Designing a minibinder against FAM169A

A phenylalanine on an exposed strand marked the centre of the binding site on UPF0611 protein FAM169A from Ponerini ants, with a helix on one side and a lysine-bearing loop at the strand's end. The structures were all predictions, and every effect came from comparing computed interfaces, not from measurement.

The target sequence, possibly a single domain, was: MLCPRCAWCVRTAVTRLDLRTLLVQSDVQRIDCVDGDHFIGVTLNGQIIDVNDSYDAEDGWREVRTDRDKVLYYVLSQVVYPDMDAPRPERFESLYALAGELDVMLLRWQEGKAVGFYTVKFAGAEVPSMRERYRMPVVDTAYVRSEYRNRGFGTEILSDVIARFPNEDIGFSKPISNGMLRSGYS

The starting 66-residue minibinder was: MSESEVFDLLALVISLLFKLLRDADYNLYIRRRRSEDDGSTTFSVYMYNDDDDDDDVLVASLSFSS

Computed backbone of the complex, before any changes:
């Protein structure tokens, strides 16, 4: 497969993704350009899944349930966020781990395109690398694509998660701090 | 103040607090309370730390009428 970004590159790598933690048993393959060291695409059962395509989804924050939407969440969290808004260690930013098996995953849909995500850990879920459990539902990752910022989508996460957990305190972990809420607000 | 304006201000307050607390081991949570008397809703923002027994600290409170 020829790399669409490198005129001289003819080497690609195909990696089978293990997305069992997202409860995806289907064949998911990631394609990267070896010579250019960049992402080319992802397939679900041989079909290309692209975050720039339009899909049949209603606008708003929608819970992720299908394998197609889980793959879109994977691409947004593991490829688009690191490439577009690459975390800067000097600003104490970090990459996001994929959601756990019991976590809630949501995508923001705008005119059929998946433009953002957030995830929630339930009360009682284990805190990673600790012997403690969350006291309350916690929003632990969040992202809105840069070209869709300043439209209120980030601020919607507050109203959306509060509506989904109406009688509970709602926690926010540091990895979702300034980038998510500031960009969605402003 | 409208509900939309309250959420905008909440987002700003949370963002500013995380920026100020970047090097500290603190997290934030929001508590919603509705008054049965006048129908107002209050959002309170707390700071907490999982590693000690200290009480949670109220750091902001915003109200609006439904």
């Amino acid at each position: 497969m020829l790399c669409p970004r490198c005129a001289w590159c003819v080497r690609t790598a195909v990696t089978r993704l293990d997305l069992r933690t997202l409860l995806v048993q289907s064949d998911v393959q990631r394609i990267d350009c070896v010579d250019g060291d960049h992402f080319i695409g992802v397939t679900l059962n041989g079909q290309i899944i692209d975050v720039n395509d339009s899909y049949d989804a209603e606008d708003g924050w929608r819970e992720v349930r299908t394998d197609r939407d889980k793959v879109l969440y994977y691409v947004l969290s593991q490829v688009v966020y690191p490439d577009m808004d690459a975390p800067r260690p000097e600003r104490f930013e970090s990459l996001y781990a994929l959601a756990g098996e019991l976590d809630v995953m949501l995508l923001r849909w705008q005119e059929g395109k998946a433009v953002g995500f957030y995830t929630v850990k339930f009360a009682g879920a284990e805190v990673p690398s600790m012997r403690e459990r969350y006291r309350m539902p916690v929003v632990d990752t969040a992202y809105v694509r840069s070209e869709y910022r300043n439209r209120g989508f980030g601020t919607e996460i507050l109203s959306d998660v509060i509506a989904r957990f109406p009688n509970e305190d709602i926690g926010f972990s540091k990895p979702i701090s300034n980038g998510m809420l500031r960009s969605g607000y402003s | 103040m409208s509900e939309s304006e309250v959420f905008d201000l909440l987002a700003l307050v949370i963002s500013l607090l995380f920026k100020l607390l970047r090097d500290a081991d603190y997290n934030l949570y929001i508590r919603r309370r509705r008054s049965e008397d006048d129908g107002s809703t209050t959002f309170s923002v707390y700071m907490y730390n999982d590693d000690d027994d200290d009480d949670d600290v109220l750091v902001a409170s915003l109200s609006f009428s439904s």

The binder's first strand paired with the target's strand at Ile170 and Phe172, while its helix lay against the target's Leu158, Ser159 and Ile162. Each design was made from, and compared with, the best so far, called the parent sequence.

The first design combined F18W and L28H. In the binder's helix, Phe18 had rested on the target's Phe172 and Lys174, while Leu28, in the strand, shared a backbone hydrogen bond with Phe172. With both mutations, the binder was predicted to hold the target less firmly. Trp18 traded Phe172 for Ile176, and His28 kept the backbone bond and leaned on Phe172. Either ring may have fitted poorly beside the paired strands.

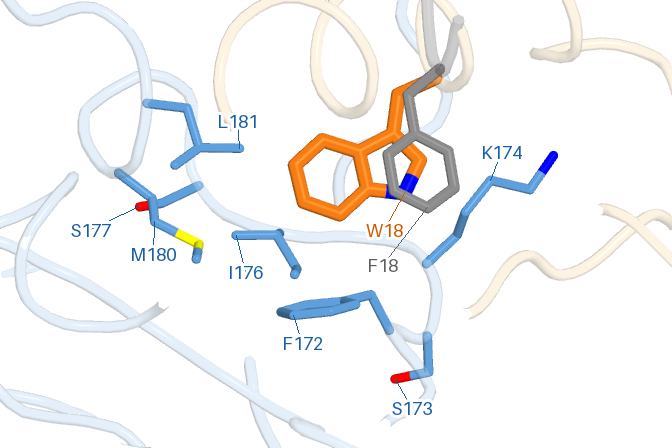
F18W near the target's Phe172, Lys174 and Ile176, with the old side chain gray, the new one orange and target residues blue. These views use one predicted model apiece and draw its polar contacts as dashes; the text follows the consensus of the predictions, so the two can differ.

The next design paired F7V with F18Q in the helix. Phe7 had covered the target's Leu158, Ser159 and Ile162, and Phe18 had touched Phe172 and Lys174. These mutations made the binder bind better in the model, and this became the parent sequence. Val7 retained Leu158 and Ser159, while Gln18 hydrogen-bonded to the backbone of the target's Ser173. The binder's Ile14 now reached Phe172 and its Ile30 reached Ile162, so removing two rings may have let the core settle closer, though neither mutation could be credited alone.

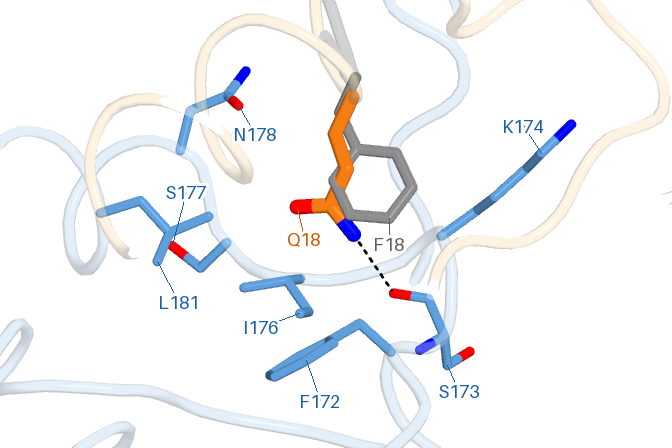
F18Q beside the target's Phe172, Ser173 and Lys174.

I30L altered a strand residue that touched the target's Ile162 and Phe172 and shared a backbone bond with Ile170. Its predicted effect on binding was negligible, and it was not kept. Leu30 preserved all these contacts, suggesting that either aliphatic shape suited this hydrophobic pocket.

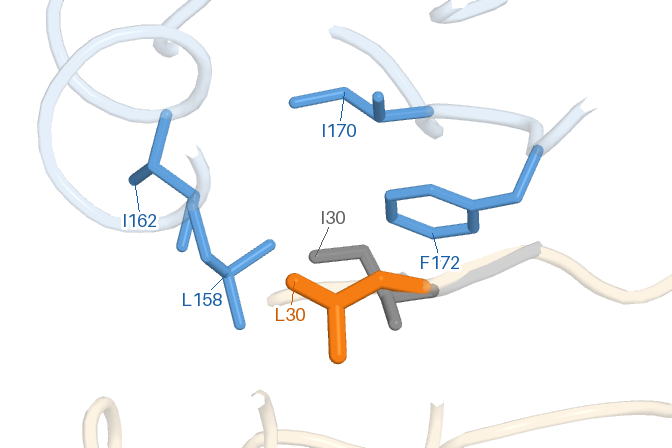
I30L among the target's Leu158, Ile162, Ile170 and Phe172.

R22N and I30E came together. The binder's Arg22, in the helix, had only grazed the target's Arg91 and Lys174, whereas Ile30 sat against Ile162 and Phe172. Carrying both, the binder was expected to attach far less firmly, and the parent sequence stood. Asn22 met the target's Phe92, while Glu30 kept its backbone bond but lost both side-chain contacts. A carboxylate is costly to bury among hydrophobic groups, making I30E a plausible cause, although it was not isolated.

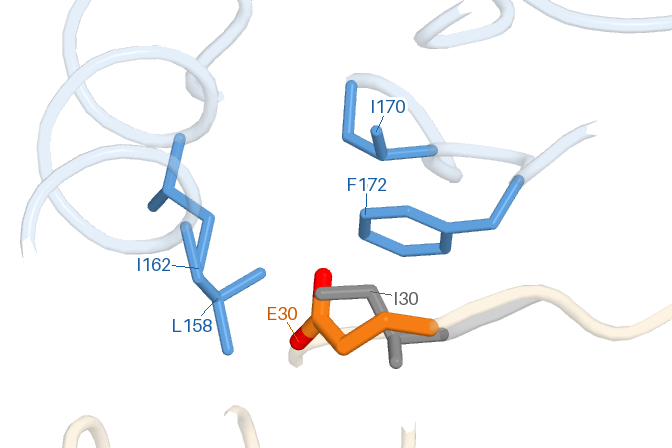
I30E with the target's Leu158, Ile162, Ile170 and Phe172.

L28Y replaced the strand leucine whose backbone bonded to the target's Phe172. With tyrosine there, the modelled binder held the target much less firmly. The backbone bond survived, but the binder's Gln18 lost its bond to Ser173 and its Ile30 shifted from Ile162 to Leu158. A ring at position 28 probably disturbed the seating of helix and strand, which would also fit the earlier histidine result.

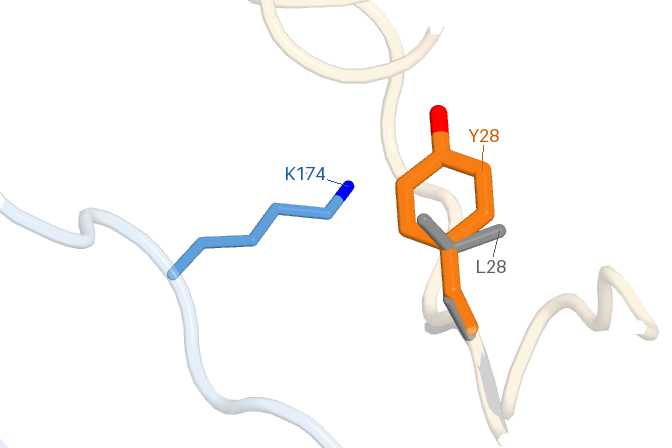
L28Y near the target's Lys174.

R22E was then combined with Y26D. Arg22 had brushed the target's Arg91 and Lys174, and the binder's loop residue Tyr26 had a backbone hydrogen bond to Lys174. The pair made predicted binding far worse. No reliable bound arrangement emerged, so contacts could not explain the loss. Adding acids to an already acidic binder may have unsettled the loop.

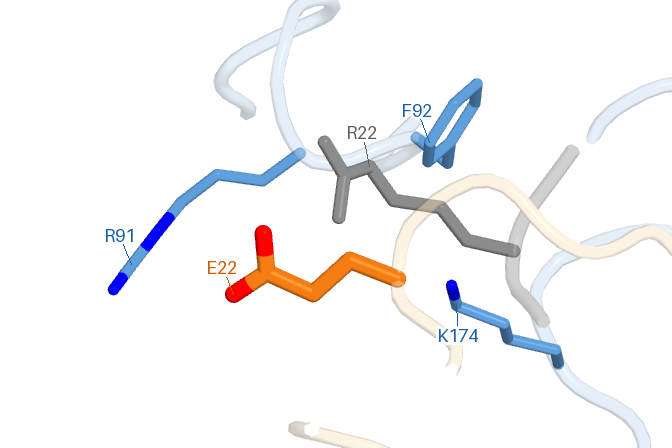
R22E near the target's Arg91, Phe92 and Lys174.

Another design joined I14A to I30L. From the binder's helix, Ile14 had bridged the target's Leu158 and Phe172, while Ile30 touched Ile162 and Phe172. The computed effect was strongly unfavorable, and the binder could not be placed with confidence. Since I30L alone had been tolerated, I14A was the likelier cause, presumably because alanine left a cavity at the centre of the interface.

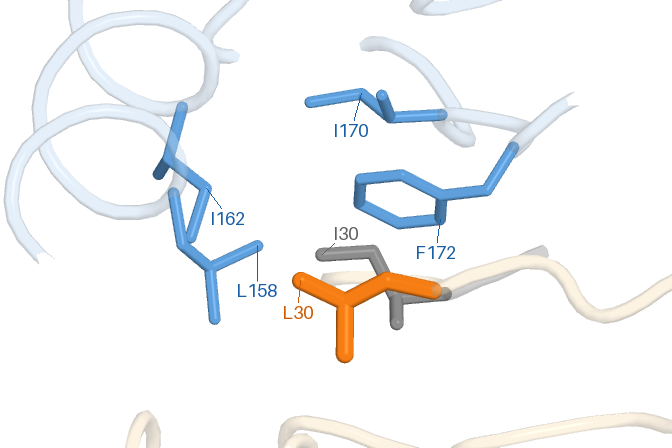
I30L, made alongside I14A, facing the target's Leu158, Ile162, Ile170 and Phe172.

L10I and F43P changed a helix residue touching the target's Leu158 and a residue of the binder's second strand touching Ile162. Carrying them, the binder was predicted to attach far less firmly. Its position on the target became uncertain. Proline lacks the amide hydrogen used in strand pairing and may have damaged the binder's sheet, but a contribution from Ile10 could not be excluded.

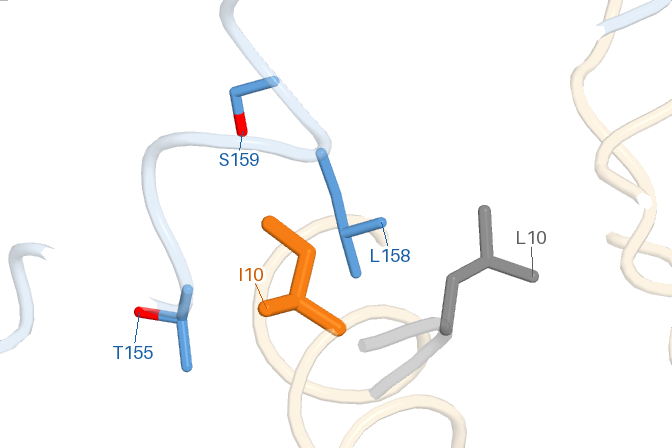
L10I beside the target's Thr155, Leu158 and Ser159.

R22L was paired with R31P. Arg22 lay at the fringe near the target's Arg91 and Lys174, while Arg31, on the binder's first strand, formed a salt bridge with Asp169. With these mutations, the predicted hold on the target was much weaker. Leu22 stayed peripheral, Pro31 lost the salt bridge, and the binder's Ile30 and Phe43 both left Ile162. Proline probably distorted the strand, though every design altering Arg22 had fared badly, so that arginine may have mattered too.

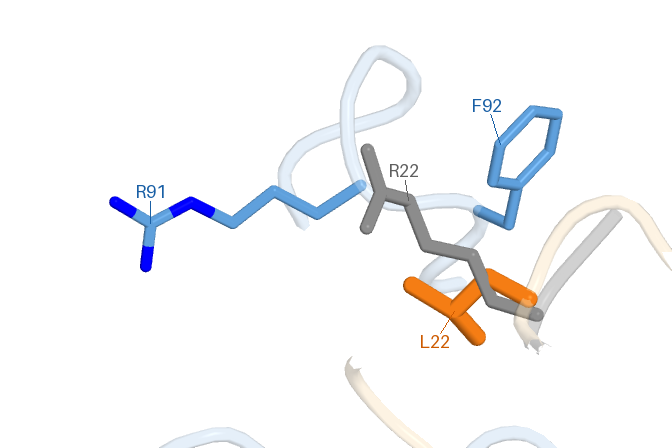
R22L near the target's Arg91 and Phe92.

D23Q came with I30L. The binder's loop residue Asp23 had scarcely reached the target's Phe92, and Ile30 lay against Ile162 and Phe172. The mutations made the modelled binder bind no differently, and neither was kept. Gln23 settled against Phe92, while Leu30 held Ile162 but lost Phe172. The added contact at the rim apparently counted for little.

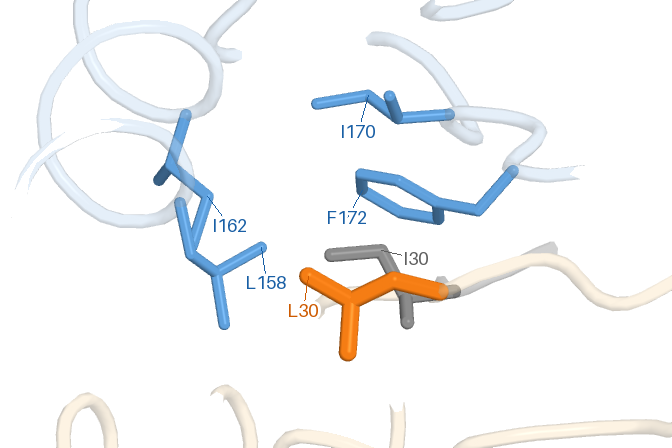
I30L, made alongside D23Q, with the target's Leu158, Ile162, Ile170 and Phe172.

I14W changed the helix residue lying between the target's Leu158 and Phe172. Its predicted effect was strongly unfavorable. No dependable complex was obtained, and the indole was probably too large for the space. Taken with the alanine design, this suggested that position 14 needed a hydrophobic side chain of intermediate size.

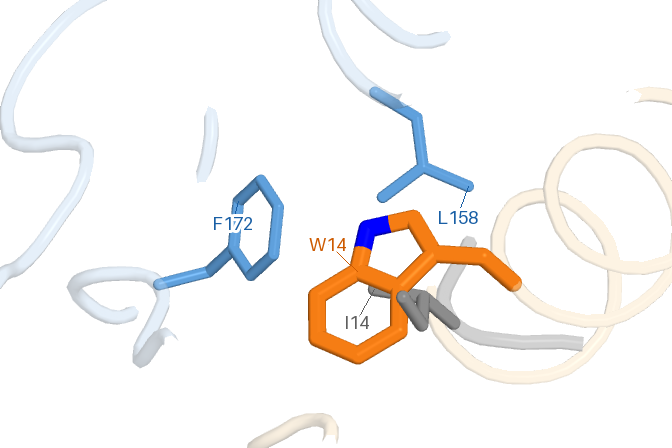
I14W between the target's Leu158 and Phe172.

D8S and A11L both lay in the binder's helix, where Asp8 had skimmed the target's Thr155 and Ala11 had touched Tyr185. Carrying both, the binder was expected to attach with about equal firmness, and the parent sequence stayed. Ser8 bonded to the backbone of the target's Gly184, and Leu11 met Ile176 and Met180. However, the binder's Val7 lost Ser159 and its Ile14 lost Leu158, so gains and losses may have cancelled.

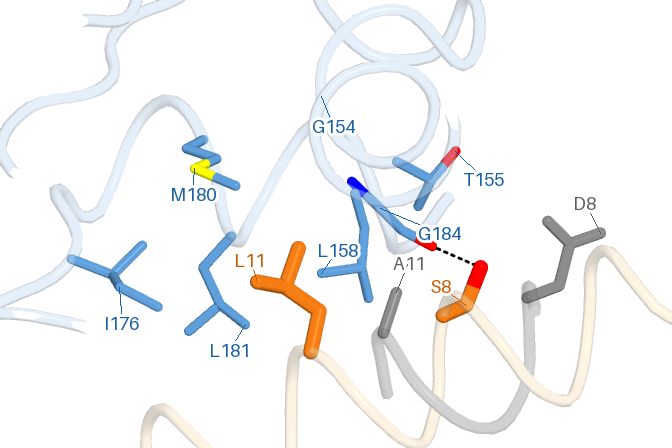
A11L and D8S near the target's Thr155, Ile176, Met180 and Gly184.

A24T changed a residue in the loop between the binder's helix and first strand, where alanine had a backbone hydrogen bond to the target's Lys174. With threonine, the binder was predicted to hold the target more firmly, and this became the parent sequence. The same bond remained and nothing new appeared, so the contacts did not explain the gain. Threonine may have steadied the loop.

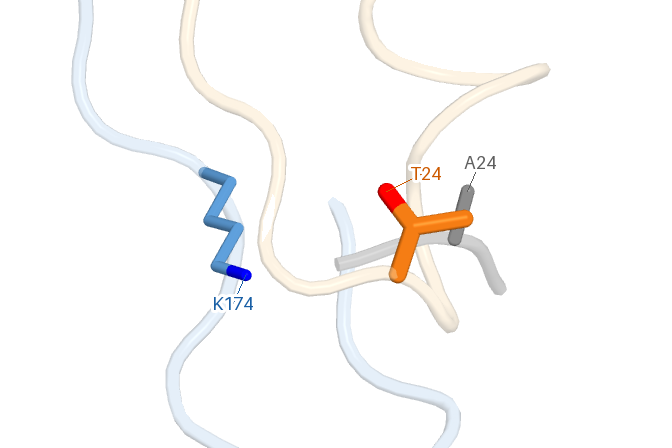
A24T beside the target's Lys174.

V7A was then combined with I30L. Val7 had rested on the target's Leu158 and Ser159, and Ile30 on Ile162 and Phe172. The pair made computed binding worse and was dropped. Ala7 hardly reached either partner, while Leu30 kept its contacts and added Leu158. Given the earlier tolerance of I30L, alanine was probably too short to cover the target's helix.

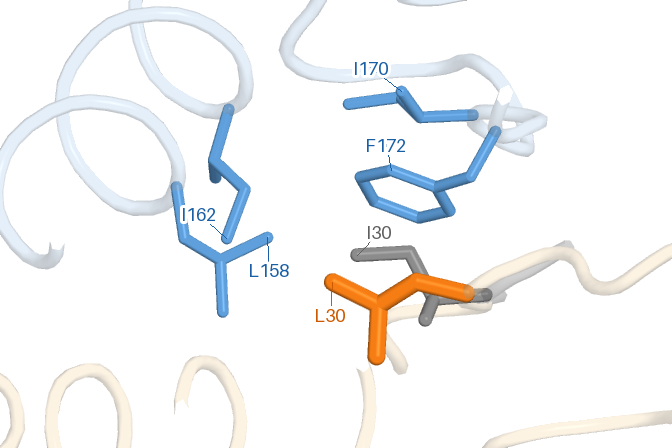
I30L, made alongside V7A, among the target's Leu158, Ile162, Ile170 and Phe172.

D23P replaced a loop aspartate that had no consistent target contact in this parent sequence. The predicted effect was essentially nil, and it was not retained. Pro23 touched the target's Phe92, as glutamine had, again suggesting that this contact added little.

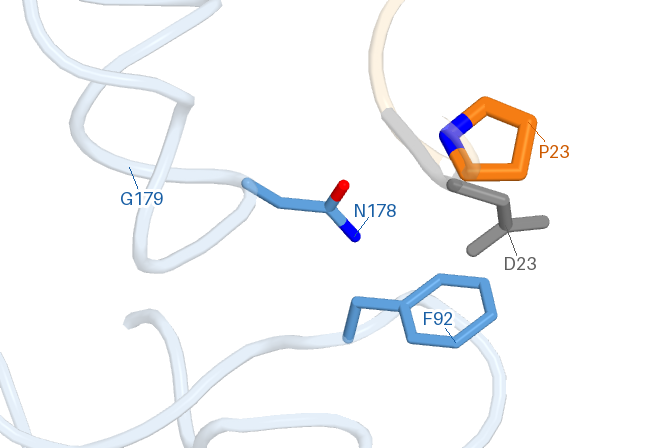
D23P near the target's Phe92, Asn178 and Gly179.

D8E and N27L were introduced together. Asp8, in the binder's helix, had only just reached the target's Thr155, and Asn27, in the strand, had grazed Lys174. Carrying both, the binder was predicted to attach more firmly, and they were kept. Glu8 now lay against Thr155 and Leu27 against Lys174, while the binder's Ile30 gained side-chain contact with Ile170. Glutamate's extra reach and leucine's fit against the lysine's hydrocarbon stem may each have helped.

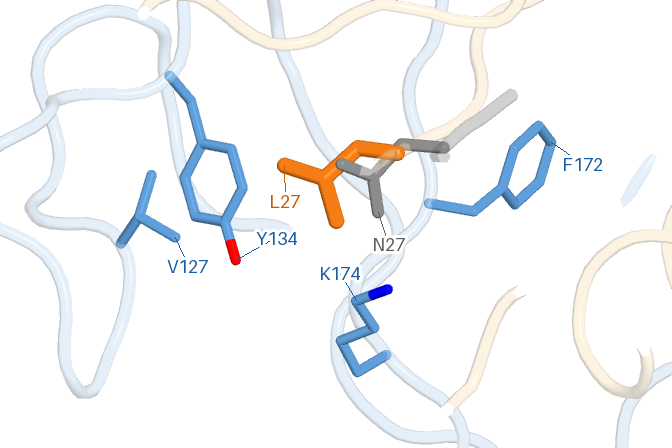
N27L among the target's Val127, Tyr134, Phe172 and Lys174.

That design was the best overall. With F7V, D8E, F18Q, A24T and N27L, it had a confidently modelled interface and far better predicted binding than the start.

Its sequence was: MSESEVVELLALVISLLQKLLRDTDYLLYIRRRRSEDDGSTTFSVYMYNDDDDDDDVLVASLSFSS

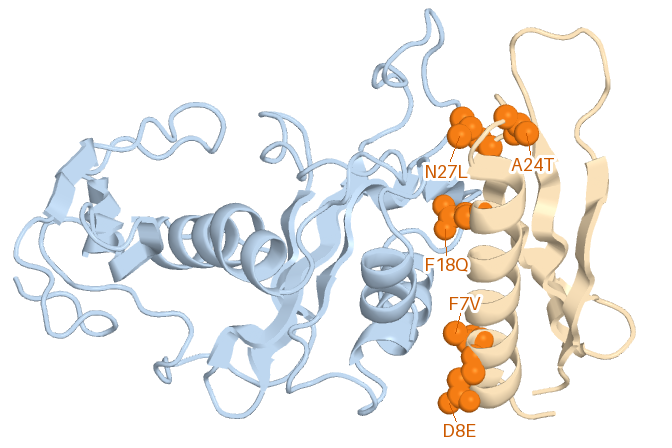
The final complex, with the target pale blue, the binder pale orange and side chains that differ from the start as orange spheres.

The predictions favored a binder strand paired through positions 28 and 30 with the target's Phe172 and Ile170, beside an aliphatic core covering Leu158, Ile162 and Phe172. That core was best served by valine at binder position 7, isoleucine at 14, leucine at 28 and isoleucine or leucine at 30, with Leu10 and Phe43 retained. Around it, the favored design offered Gln18 to the target's Ser173 backbone, Arg31 to Asp169, Glu8 to Thr155, and Thr24 and Leu27 to Lys174, although only Thr24 had been tested alone.

The predictions argued against tryptophan at binder position 14 and rings at 28. Less directly, because the mutations came in pairs, they disfavored alanine at 7 or 14, charge at 30, proline in either strand, and replacing Arg22 or Tyr26. Extra contact with the target's Phe92 brought no predicted benefit.